# Mutations in a minibinder against a rhodanese-like protein

A tryptophan, whose broad indole ring projects from a helix, is the most distinctive residue of the site considered here. It belongs to a rhodanese-like domain-containing protein from an Acidimicrobiales bacterium, and shares its surface with aliphatic, amide and charged side chains. The binder is a helical miniprotein of 93 residues. All structures and binding outcomes described below are computed predictions, and none is an experimental measurement.

Target sequence: MDTGGGGEPQLRVIDIRPRDDRERTGVIEGSEHIGQLVLEWRLDPDSGASEGTAAHLDDHLVIVCNQGYSSSLAAAQLQQLGFARATDLDGGIEGWIGHGLPVVPPPAAGGGHGAS

Starting binder sequence: SMSTFERIEDFFDKFMDRNAPSPNSPDRIIRAYLAVNRILSRALLEAANSDDPAEVVRKAKAEVIEVLKKVDHPHAKRILEDLKDFDEFIKEL

The two are predicted to dock like this:
């Protein structure tokens, strides 16, 4: 289906897990971290709390948790906000690893939210 | 060293993650979990702007209890037991 003006929608893989979990398993390369409790605020450009993480409504958002439980619910909530292409990673990071797919160490802690 | 906001967010995220219901759970559990998520999200933002973040977290715990005590299901009882961790966390704030 057409993606609208401005070219292709962005694919964003968003890991919502706590730091300890991301350090324990690694993360999907190129994924970004947005905590579960601030996810909607950080992605919604109208929230006042996006801090440069806002998404466009037509972006393809793939939400990642450990087992696919909280990410499935988070994706459904994002769809209710208008992010029609929000989805979860089936089986979470554990499913990803179980299919033999690679993980990398998470980026250095603490630096992401206050960029520039 | 973590800010107060970061400490509370880390604590709440871990609580939510370990208590997340299966997507196949009864609707009443899923709705209760989402209500808890909303309560803790508001509490996190409120605590960031409060002179007494411990009181904000204490009030959030009470609100979560009110939601969960109305749900007759073993998972809700498990979450209620897990809420005891809030007491020690509040003392550390």
């Amino acid at each position: 289906m057409d993606t609208g003006g401005g070219g292709e929608p962005q694919l964003r893989v968003i890991d919502i897990r706590p730091r300890d979990d991301r350090e324990r398993t690694g993360v999907i390369e190129g994924s970004e971290h947005i905590g579960q409790l601030v996810l909607e605020w950080r992605l919604d450009p109208d929230s006042g709390a996006s801090e440069g993480t806002a998404a466009h409504l037509d972006d393809h958002l793939v939400i990642v948790c450990n087992q696919g439980y909280s990410s499935s619910l988070a994706a459904a909530q994002l769809q209710q906000l208008g992010f029609a292409r929000a989805t979860d990673l089936d089986g979470g990071i554990e499913g990803w690893i179980g299919h033999g797919l690679p993980v990398v160490p998470p980026p250095a802690a603490g630096g992401g939210h206050g960029a520039s | 060293s973590m800010s107060t906001f970061e400490r509370i967010e880390d604590f709440f995220d871990k609580f939510m993650d370990r208590n997340a219901p299966s997507p196949n759970s009864p609707d009443r559990i899923i709705r209760a979990y989402l209500a808890v998520n909303r309560i803790l999200s508001r509490a996190l933002l409120e605590a960031a702007n409060s002179d007494d973040p411990a009181e904000v977290v204490r009030k959030a715990k009470a609100e979560v209890i009110e939601v969960l005590k109305k749900v007759d299901h073993p998972h809700a009882k498990r979450i209620l037991e897990d809420l005891k961790d809030f007491d020690e966390f509040i003392k550390e704030l």

Each mutant is made from, and compared with, the best design so far, called the parent.

## The flanks of helices 1 and 2

The mutation p.Lys14Tyr, in binder helix 1, is predicted to be tolerated, with no clear gain, and the parent is kept. Lys14 lies against target Pro18 and forms a salt bridge with target Asp20, whereas tyrosine only grazes Pro18. The salt bridge therefore seems dispensable in the starting design.

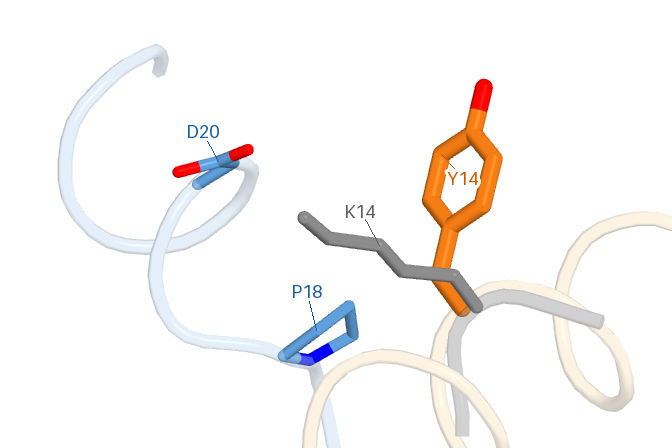
Close-up of p.Lys14Tyr, with the old side chain in gray, the new one in orange, and target Pro18 and Asp20 in blue. Only one of the repeated predictions is pictured each time, with dashes for its possible hydrogen bonds; some don't hold up in repeat predictions, and the text doesn't count them.

In helix 2, p.Leu45Lys comes out ahead in the prediction and is carried forward. Both side chains rest on target Trp41, so the contacts do not explain the gain. Lysine may suit this spot because its methylene groups can cover the indole while its amine remains solvated.

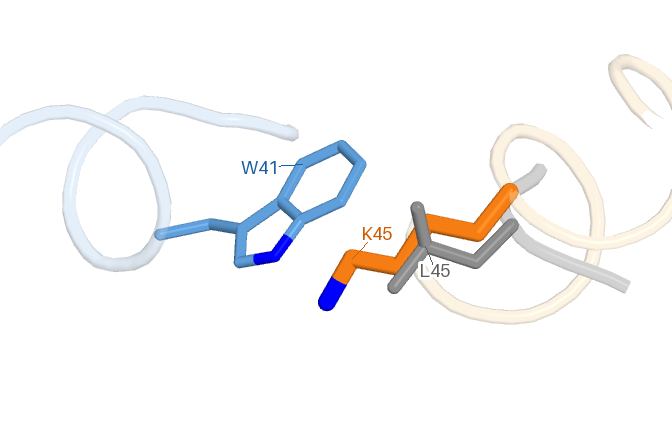
Close-up of p.Leu45Lys with target Trp41.

The helix 1 mutant p.Glu9Leu + p.Asp13Glu is predicted to be severely damaging and is discarded. In the parent, Glu9 brushes target Gly35 and Val38, while Asp13 makes light contact with target Pro18, Gly35, Gln36 and Leu37. The mutant cannot be placed reliably on the target, and the effects of its two mutations cannot be separated.

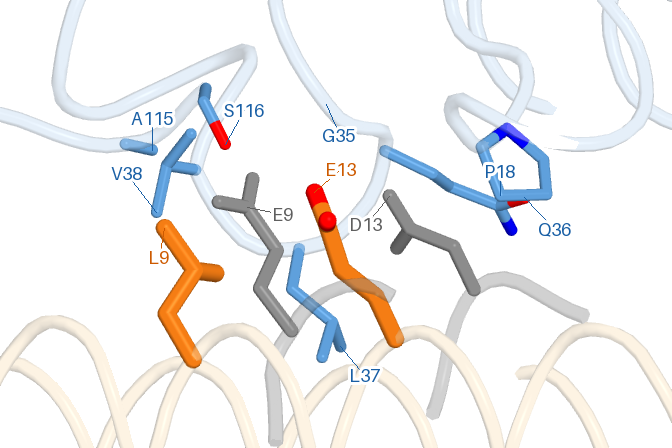
Close-up of p.Glu9Leu + p.Asp13Glu with target residues including Pro18, Gly35, Gln36, Leu37 and Val38.

On its own, p.Glu9Asp falls far behind in the prediction, leaving no dependable model of the complex. Aspartate keeps the charge but is shorter by a methylene group. The faint contacts of Glu9 with target Gly35 and Val38 do not account for so large an effect, although reduced reach or aspartate's lower helix propensity might contribute.

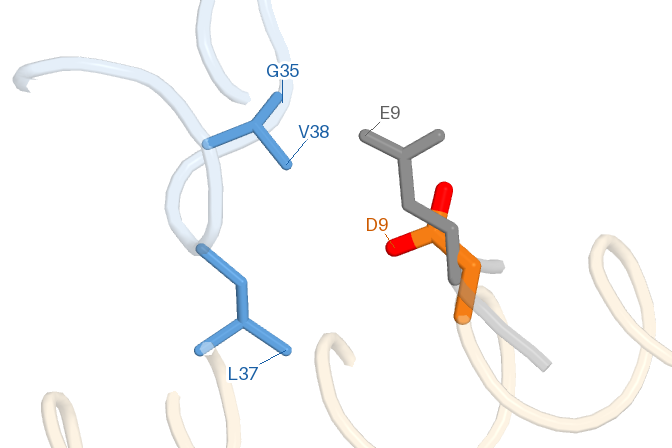
Close-up of p.Glu9Asp with target Gly35, Leu37 and Val38.

## Helix 2 and the loop before it

The helix 2 combination p.Tyr33Leu + p.Leu44Lys + p.Lys45Pro is predicted to be highly damaging and is not kept. In the parent, Tyr33 hydrogen-bonds to target Gln36 and leans on target Leu73, Leu44 skims target Leu37 and Val38, and Lys45 covers target Trp41. The mutant's position on the target is uncertain. Loss of the tyrosine hydroxyl, a charge beside nonpolar residues and a proline within a helix are all plausible causes.

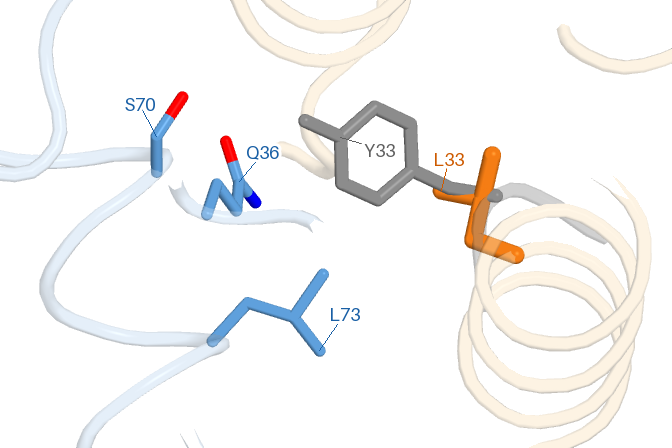
Close-up of p.Tyr33Leu with target Gln36, Ser70 and Leu73.

With p.Asn37Glu, also in helix 2, the mutant comes out ahead in the prediction and becomes the parent. Binder Asn37 scarcely reaches target Gln36 and Leu37. Glutamate lies against Gln36 and hydrogen-bonds to both it and target Gln77, while binder Pro21 gains contact with target Tyr69. The longer side chain probably brings its acceptor oxygens within reach of both glutamine amides.

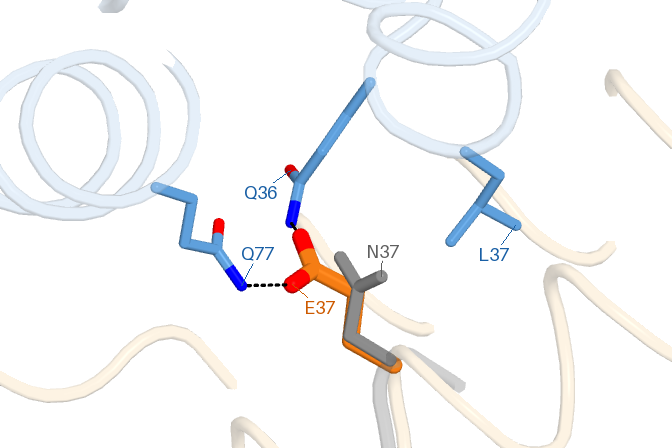
Close-up of p.Asn37Glu with target Gln36, Leu37 and Gln77.

The mutant p.Phe12Tyr + p.Met16Lys + p.Ser22Ala ends up far behind the parent in the prediction. Phe12 and Met16 of helix 1 both press on target Leu37 in the parent, and Ser22, in the following loop, lightly touches target Tyr69. No trustworthy arrangement emerges for the mutant. Surrounding a leucine with a hydroxyl and a charged amine is likely to be costly, but no single mutation can be blamed.

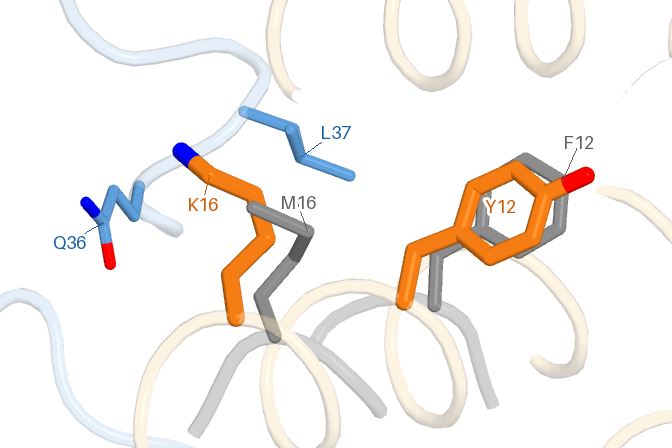
Close-up of p.Phe12Tyr + p.Met16Lys with target Gln36 and Leu37.

The single mutation p.Glu37His is predicted to be damaging, so glutamate stays. Histidine contacts target Leu37 and bonds to the backbone of target Gln36, but has no bond to target Gln77. Binder Tyr33 also loses its bond to Gln36, and binder Asp13 its packing against target Pro18. In the binder loop, Pro21 trades target Tyr69 for Leu73, and Ala20 meets target Ser70. These new contacts apparently fail to make up for the disrupted hydrogen bonds.

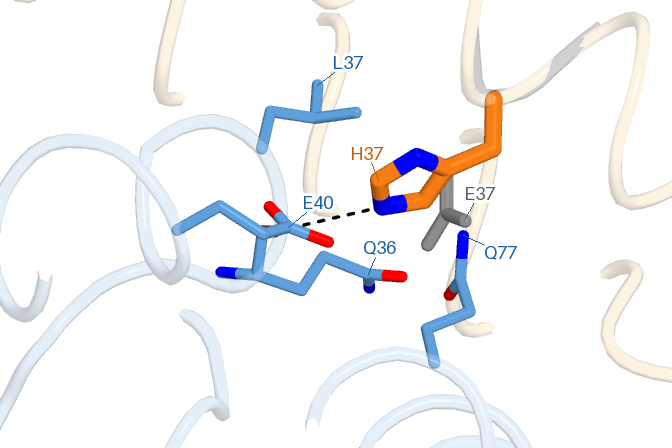
Close-up of p.Glu37His with target Gln36, Leu37, Glu40 and Gln77.

Within that loop, p.Pro21Asp comes out behind in the prediction and is dropped. Proline sits against target Tyr69, which aspartate hardly touches, although binder Leu34 gains contact with target Leu73. A small, strongly hydrated carboxylate is probably a poorer neighbor for this aromatic patch than a nonpolar side chain.

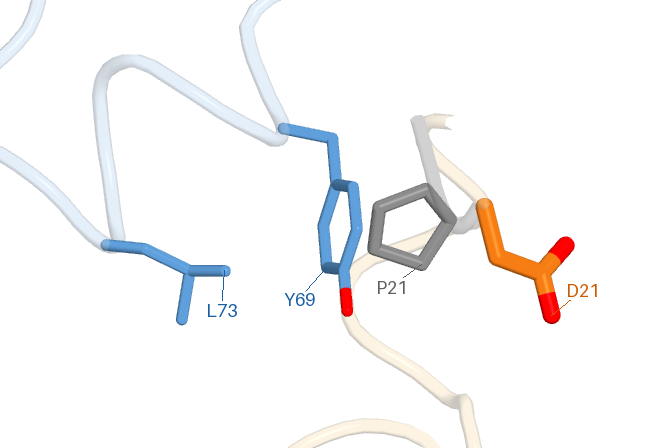
Close-up of p.Pro21Asp with target Tyr69 and Leu73.

## Helix 1 and the target loops

Spanning both interface helices, p.Phe12Ala + p.Asp17Phe + p.Glu37Pro is predicted to be strongly damaging, and the parent stands. Asp17 touches target Pro18 and bonds to target Asn66, close to the like charge of target Asp21. Phe17 instead spreads over target Ile16, Arg17, Pro18 and Ser70. However, Ala12 and Pro37 only graze target Leu37, and the glutamate's bonds to target Gln36 and Gln77 vanish.

Elsewhere, binder Leu44 gains packing on Leu37 as Ser41 loses it, and binder Asp13 and Tyr33 lose their respective interactions with Pro18 and Gln36. Whatever the new ring offers is presumably outweighed by these losses or by proline distorting helix 2.

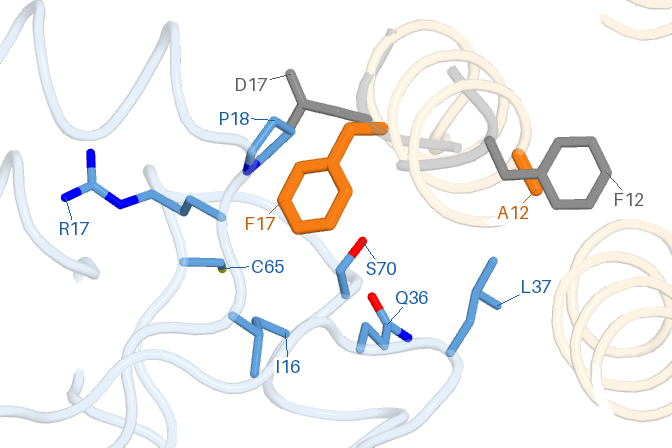
Close-up of p.Phe12Ala + p.Asp17Phe with target residues including Ile16, Arg17, Pro18, Leu37 and Ser70.

The pair p.Asp13Asn + p.Ala47Ile is predicted to be advantageous, and both mutations enter the parent. Asn13 keeps the contact with target Pro18 and adds a hydrogen bond to the backbone of target Ile16. Binder Glu9 now settles against target Val38, and binder Glu37 and Leu44 against target Leu37, where Ser41 loses its packing. Position 47, in helix 2, has no persistent target contact before or after. The amide, which can donate a hydrogen bond as a carboxylate cannot, is the likelier source of the gain, but is not tested alone.

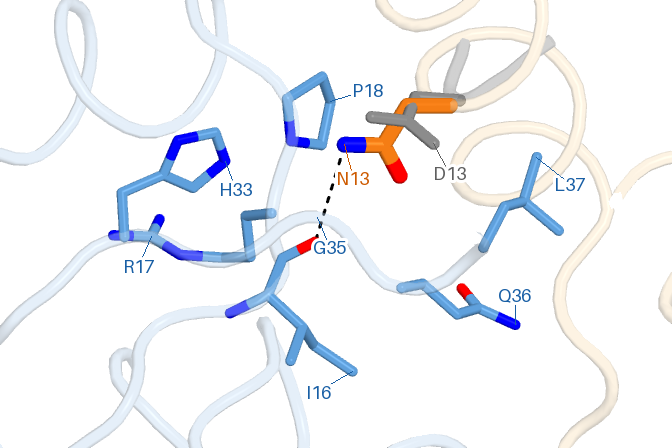
Close-up of p.Asp13Asn with target residues including Ile16, Arg17 and Pro18.

Against this parent, p.Glu9Phe comes out far behind in the prediction and is rejected. The ring retains contact with target Val38 and adds target His33 and Gly35, but binder Asn13 no longer rests on target Pro18. Extra bulk here may shift helix 1 out of its preferred position.

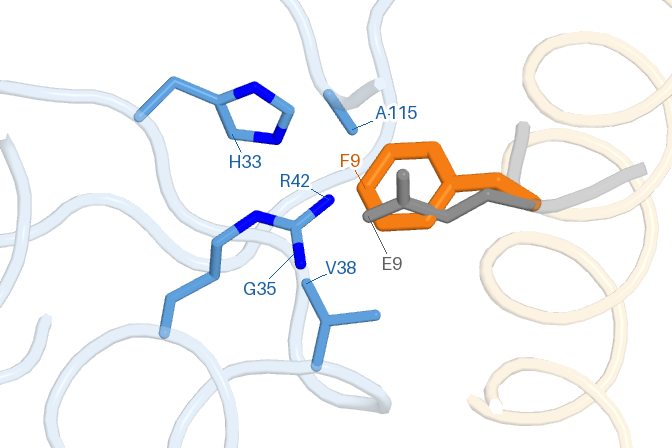
Close-up of p.Glu9Phe with target residues including His33, Gly35 and Val38.

The neighboring charge reversal, p.Asp10Lys, is predicted to be very damaging and is set aside. Asp10 lightly touches target Arg19, whereas lysine finds no lasting partner. Binder Asn13 and Lys14 lose their packing against target Pro18, as does binder Pro21 against target Tyr69. Repulsion from the arginine could explain why so marginal a contact has such broad effects.

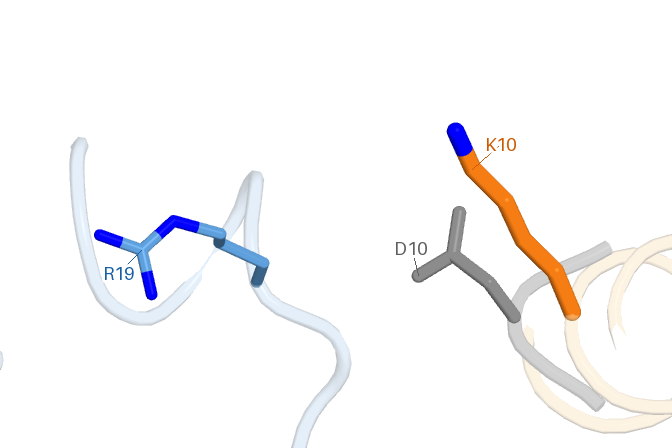
Close-up of p.Asp10Lys with target Arg19.

The triple mutant p.Asp17Ser + p.Asp27Glu + p.Arg78Lys comes out ahead in the prediction and replaces the parent. Ser17 stays against target Pro18, gives up the bond to target Asn66 and hydrogen-bonds to target Asp21, previously a neighbor of like charge. Binder Asp10 also gains a bond to the backbone of target Arg19. Positions 27 and 78, in helices 2 and 4, make no sustained target contact. Relief of repulsion at position 17 is thus a reasonable explanation, though the other mutations may contribute.

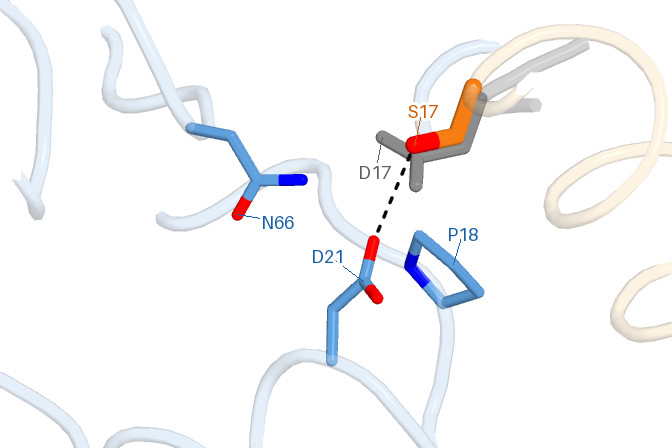
Close-up of p.Asp17Ser with target Pro18, Asp21 and Asn66.

In this background, p.Glu9Tyr is predicted to be severely damaging, and Glu9 is retained. Tyrosine keeps contact with target Val38, lies against target Gly35 and bonds to its backbone. Meanwhile, binder Asp10 and Asn13 lose their bonds to the target backbone at Arg19 and Ile16, and binder Met2 leaves Arg19. As with phenylalanine, a ring here seems to gain local contacts at the expense of others along the helix.

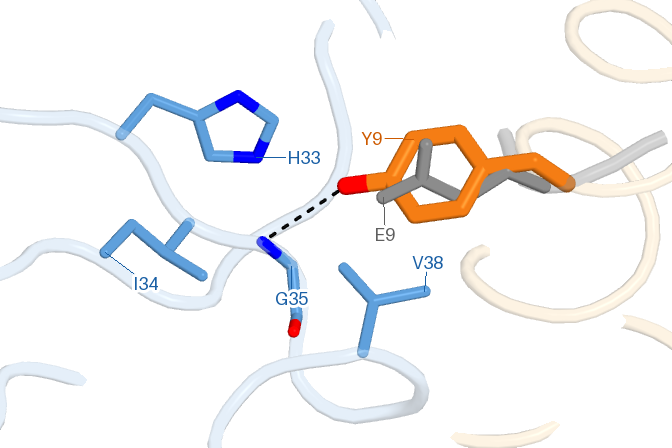
Close-up of p.Glu9Tyr with target His33, Ile34, Gly35 and Val38.

## The target's glutamine pair and the adjoining patch

The mutant p.Phe12Met + p.Asn24Lys + p.Glu37Gln comes out about level in the prediction, leaving the parent unchanged. Gln37 reproduces the bonds to target Gln36 and Gln77 and the contact with target Leu37. Met12 touches that leucine more lightly than phenylalanine does, and loop position 24 has no regular target partner in either form. This suggests that reach and hydrogen bonding matter more than charge at binder position 37, although the three effects could offset one another.

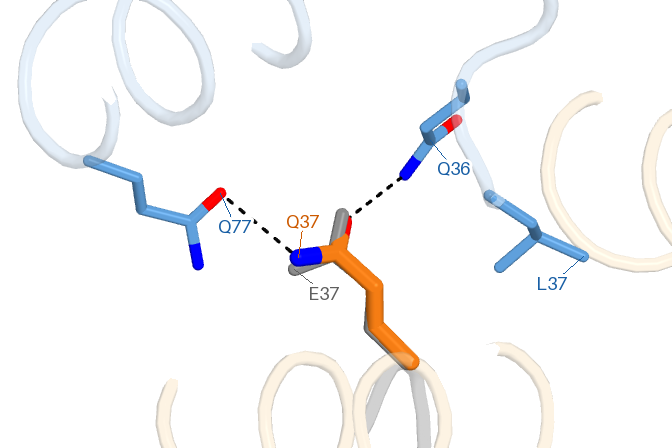
Close-up of p.Glu37Gln with target Gln36, Leu37 and Gln77.

Together, p.Glu37Arg + p.Lys45Leu are predicted to be damaging, and neither is adopted. Arg37 bonds to target Gln36, including its backbone, rests on target Leu37 and forms a salt bridge with target Glu40, but lacks the bond to target Gln77. Leu45 still covers target Trp41, while binder Lys14 loses its packing against target Asp20. Because Leu45 reverses an earlier favorable mutation, the decline cannot be assigned to arginine alone.

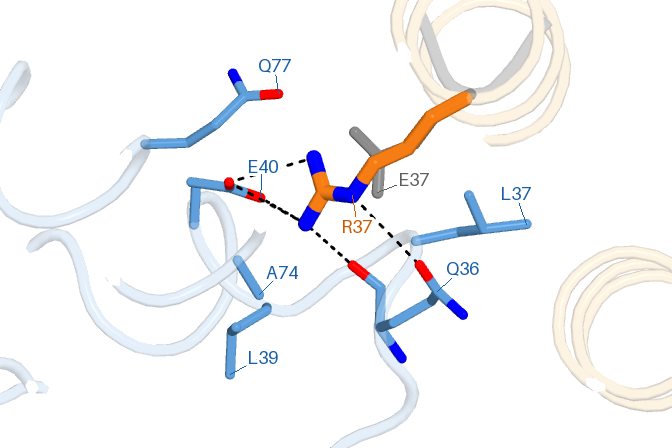
Close-up of p.Glu37Arg with target residues including Gln36, Leu37, Glu40 and Gln77.

In the binder loop, p.Pro21Ile is predicted to be tolerated but does not displace the parent. In this background, both proline and isoleucine merely brush target Tyr69 and Leu73. Binder Tyr33 gains a hydrogen bond to target Ser70, and binder Lys14 no longer lies against target Asp20. Set beside the aspartate mutant, this hints that nonpolar character matters more here than the proline ring itself.

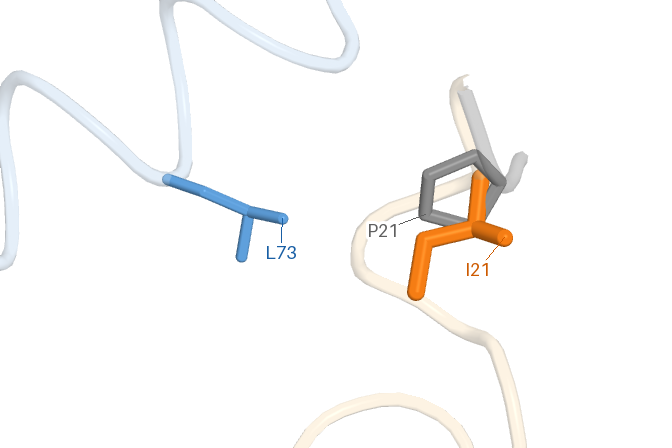
Close-up of p.Pro21Ile with target Leu73.

## The interface as a whole

The best design carries p.Asp13Asn + p.Asp17Ser + p.Asp27Glu + p.Asn37Glu + p.Leu45Lys + p.Ala47Ile + p.Arg78Lys. It comes out far ahead of the starting design in the prediction, and its interface is modelled with confidence.

Final binder sequence: SMSTFERIEDFFNKFMSRNAPSPNSPERIIRAYLAVERILSRALKEIANSDDPAEVVRKAKAEVIEVLKKVDHPHAKKILEDLKDFDEFIKEL

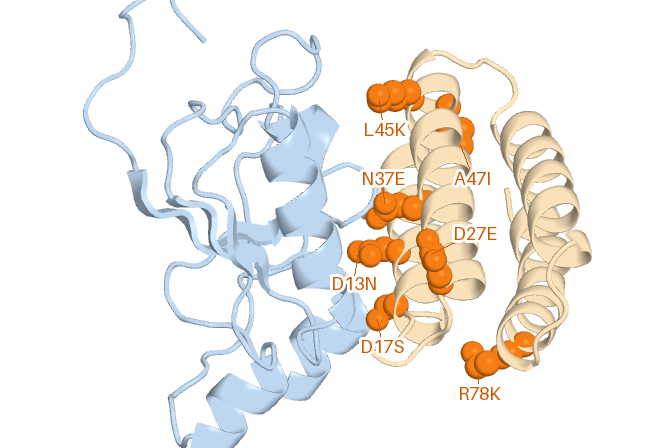
The whole final complex, with the target in pale blue, the binder in pale orange and the side chains that differ from the start as orange spheres.

The predictions favor a binder that surrounds target Leu37 with nonpolar side chains, here Phe12, Met16, Leu40 and Leu44, while binder Ser41 bonds to that leucine's backbone. Target Trp41 is covered by binder Phe5, Lys45 and Ala48, with lysine preferred to leucine at position 45. Binder position 37 does best with a polar side chain that reaches both target Gln36 and Gln77, namely glutamate or apparently glutamine, and binder Tyr33 supplies another bond to Gln36.

Along helix 1, the favored arrangement uses short polar residues: Asp10 and Asn13 bond to the target backbone at Arg19 and Ile16, and neutral Ser17 bonds to target Asp21. Glutamate at binder position 9, against target Val38, is preferred to every replacement tried. The predictions argue against a shorter acid or an aromatic ring at position 9, lysine at position 10, aspartate at position 21 and histidine at position 37. Less certainly, since the evidence comes from combined mutations, they also disfavor prolines within helix 2 and polar or very small replacements for the nonpolar residues around target Leu37.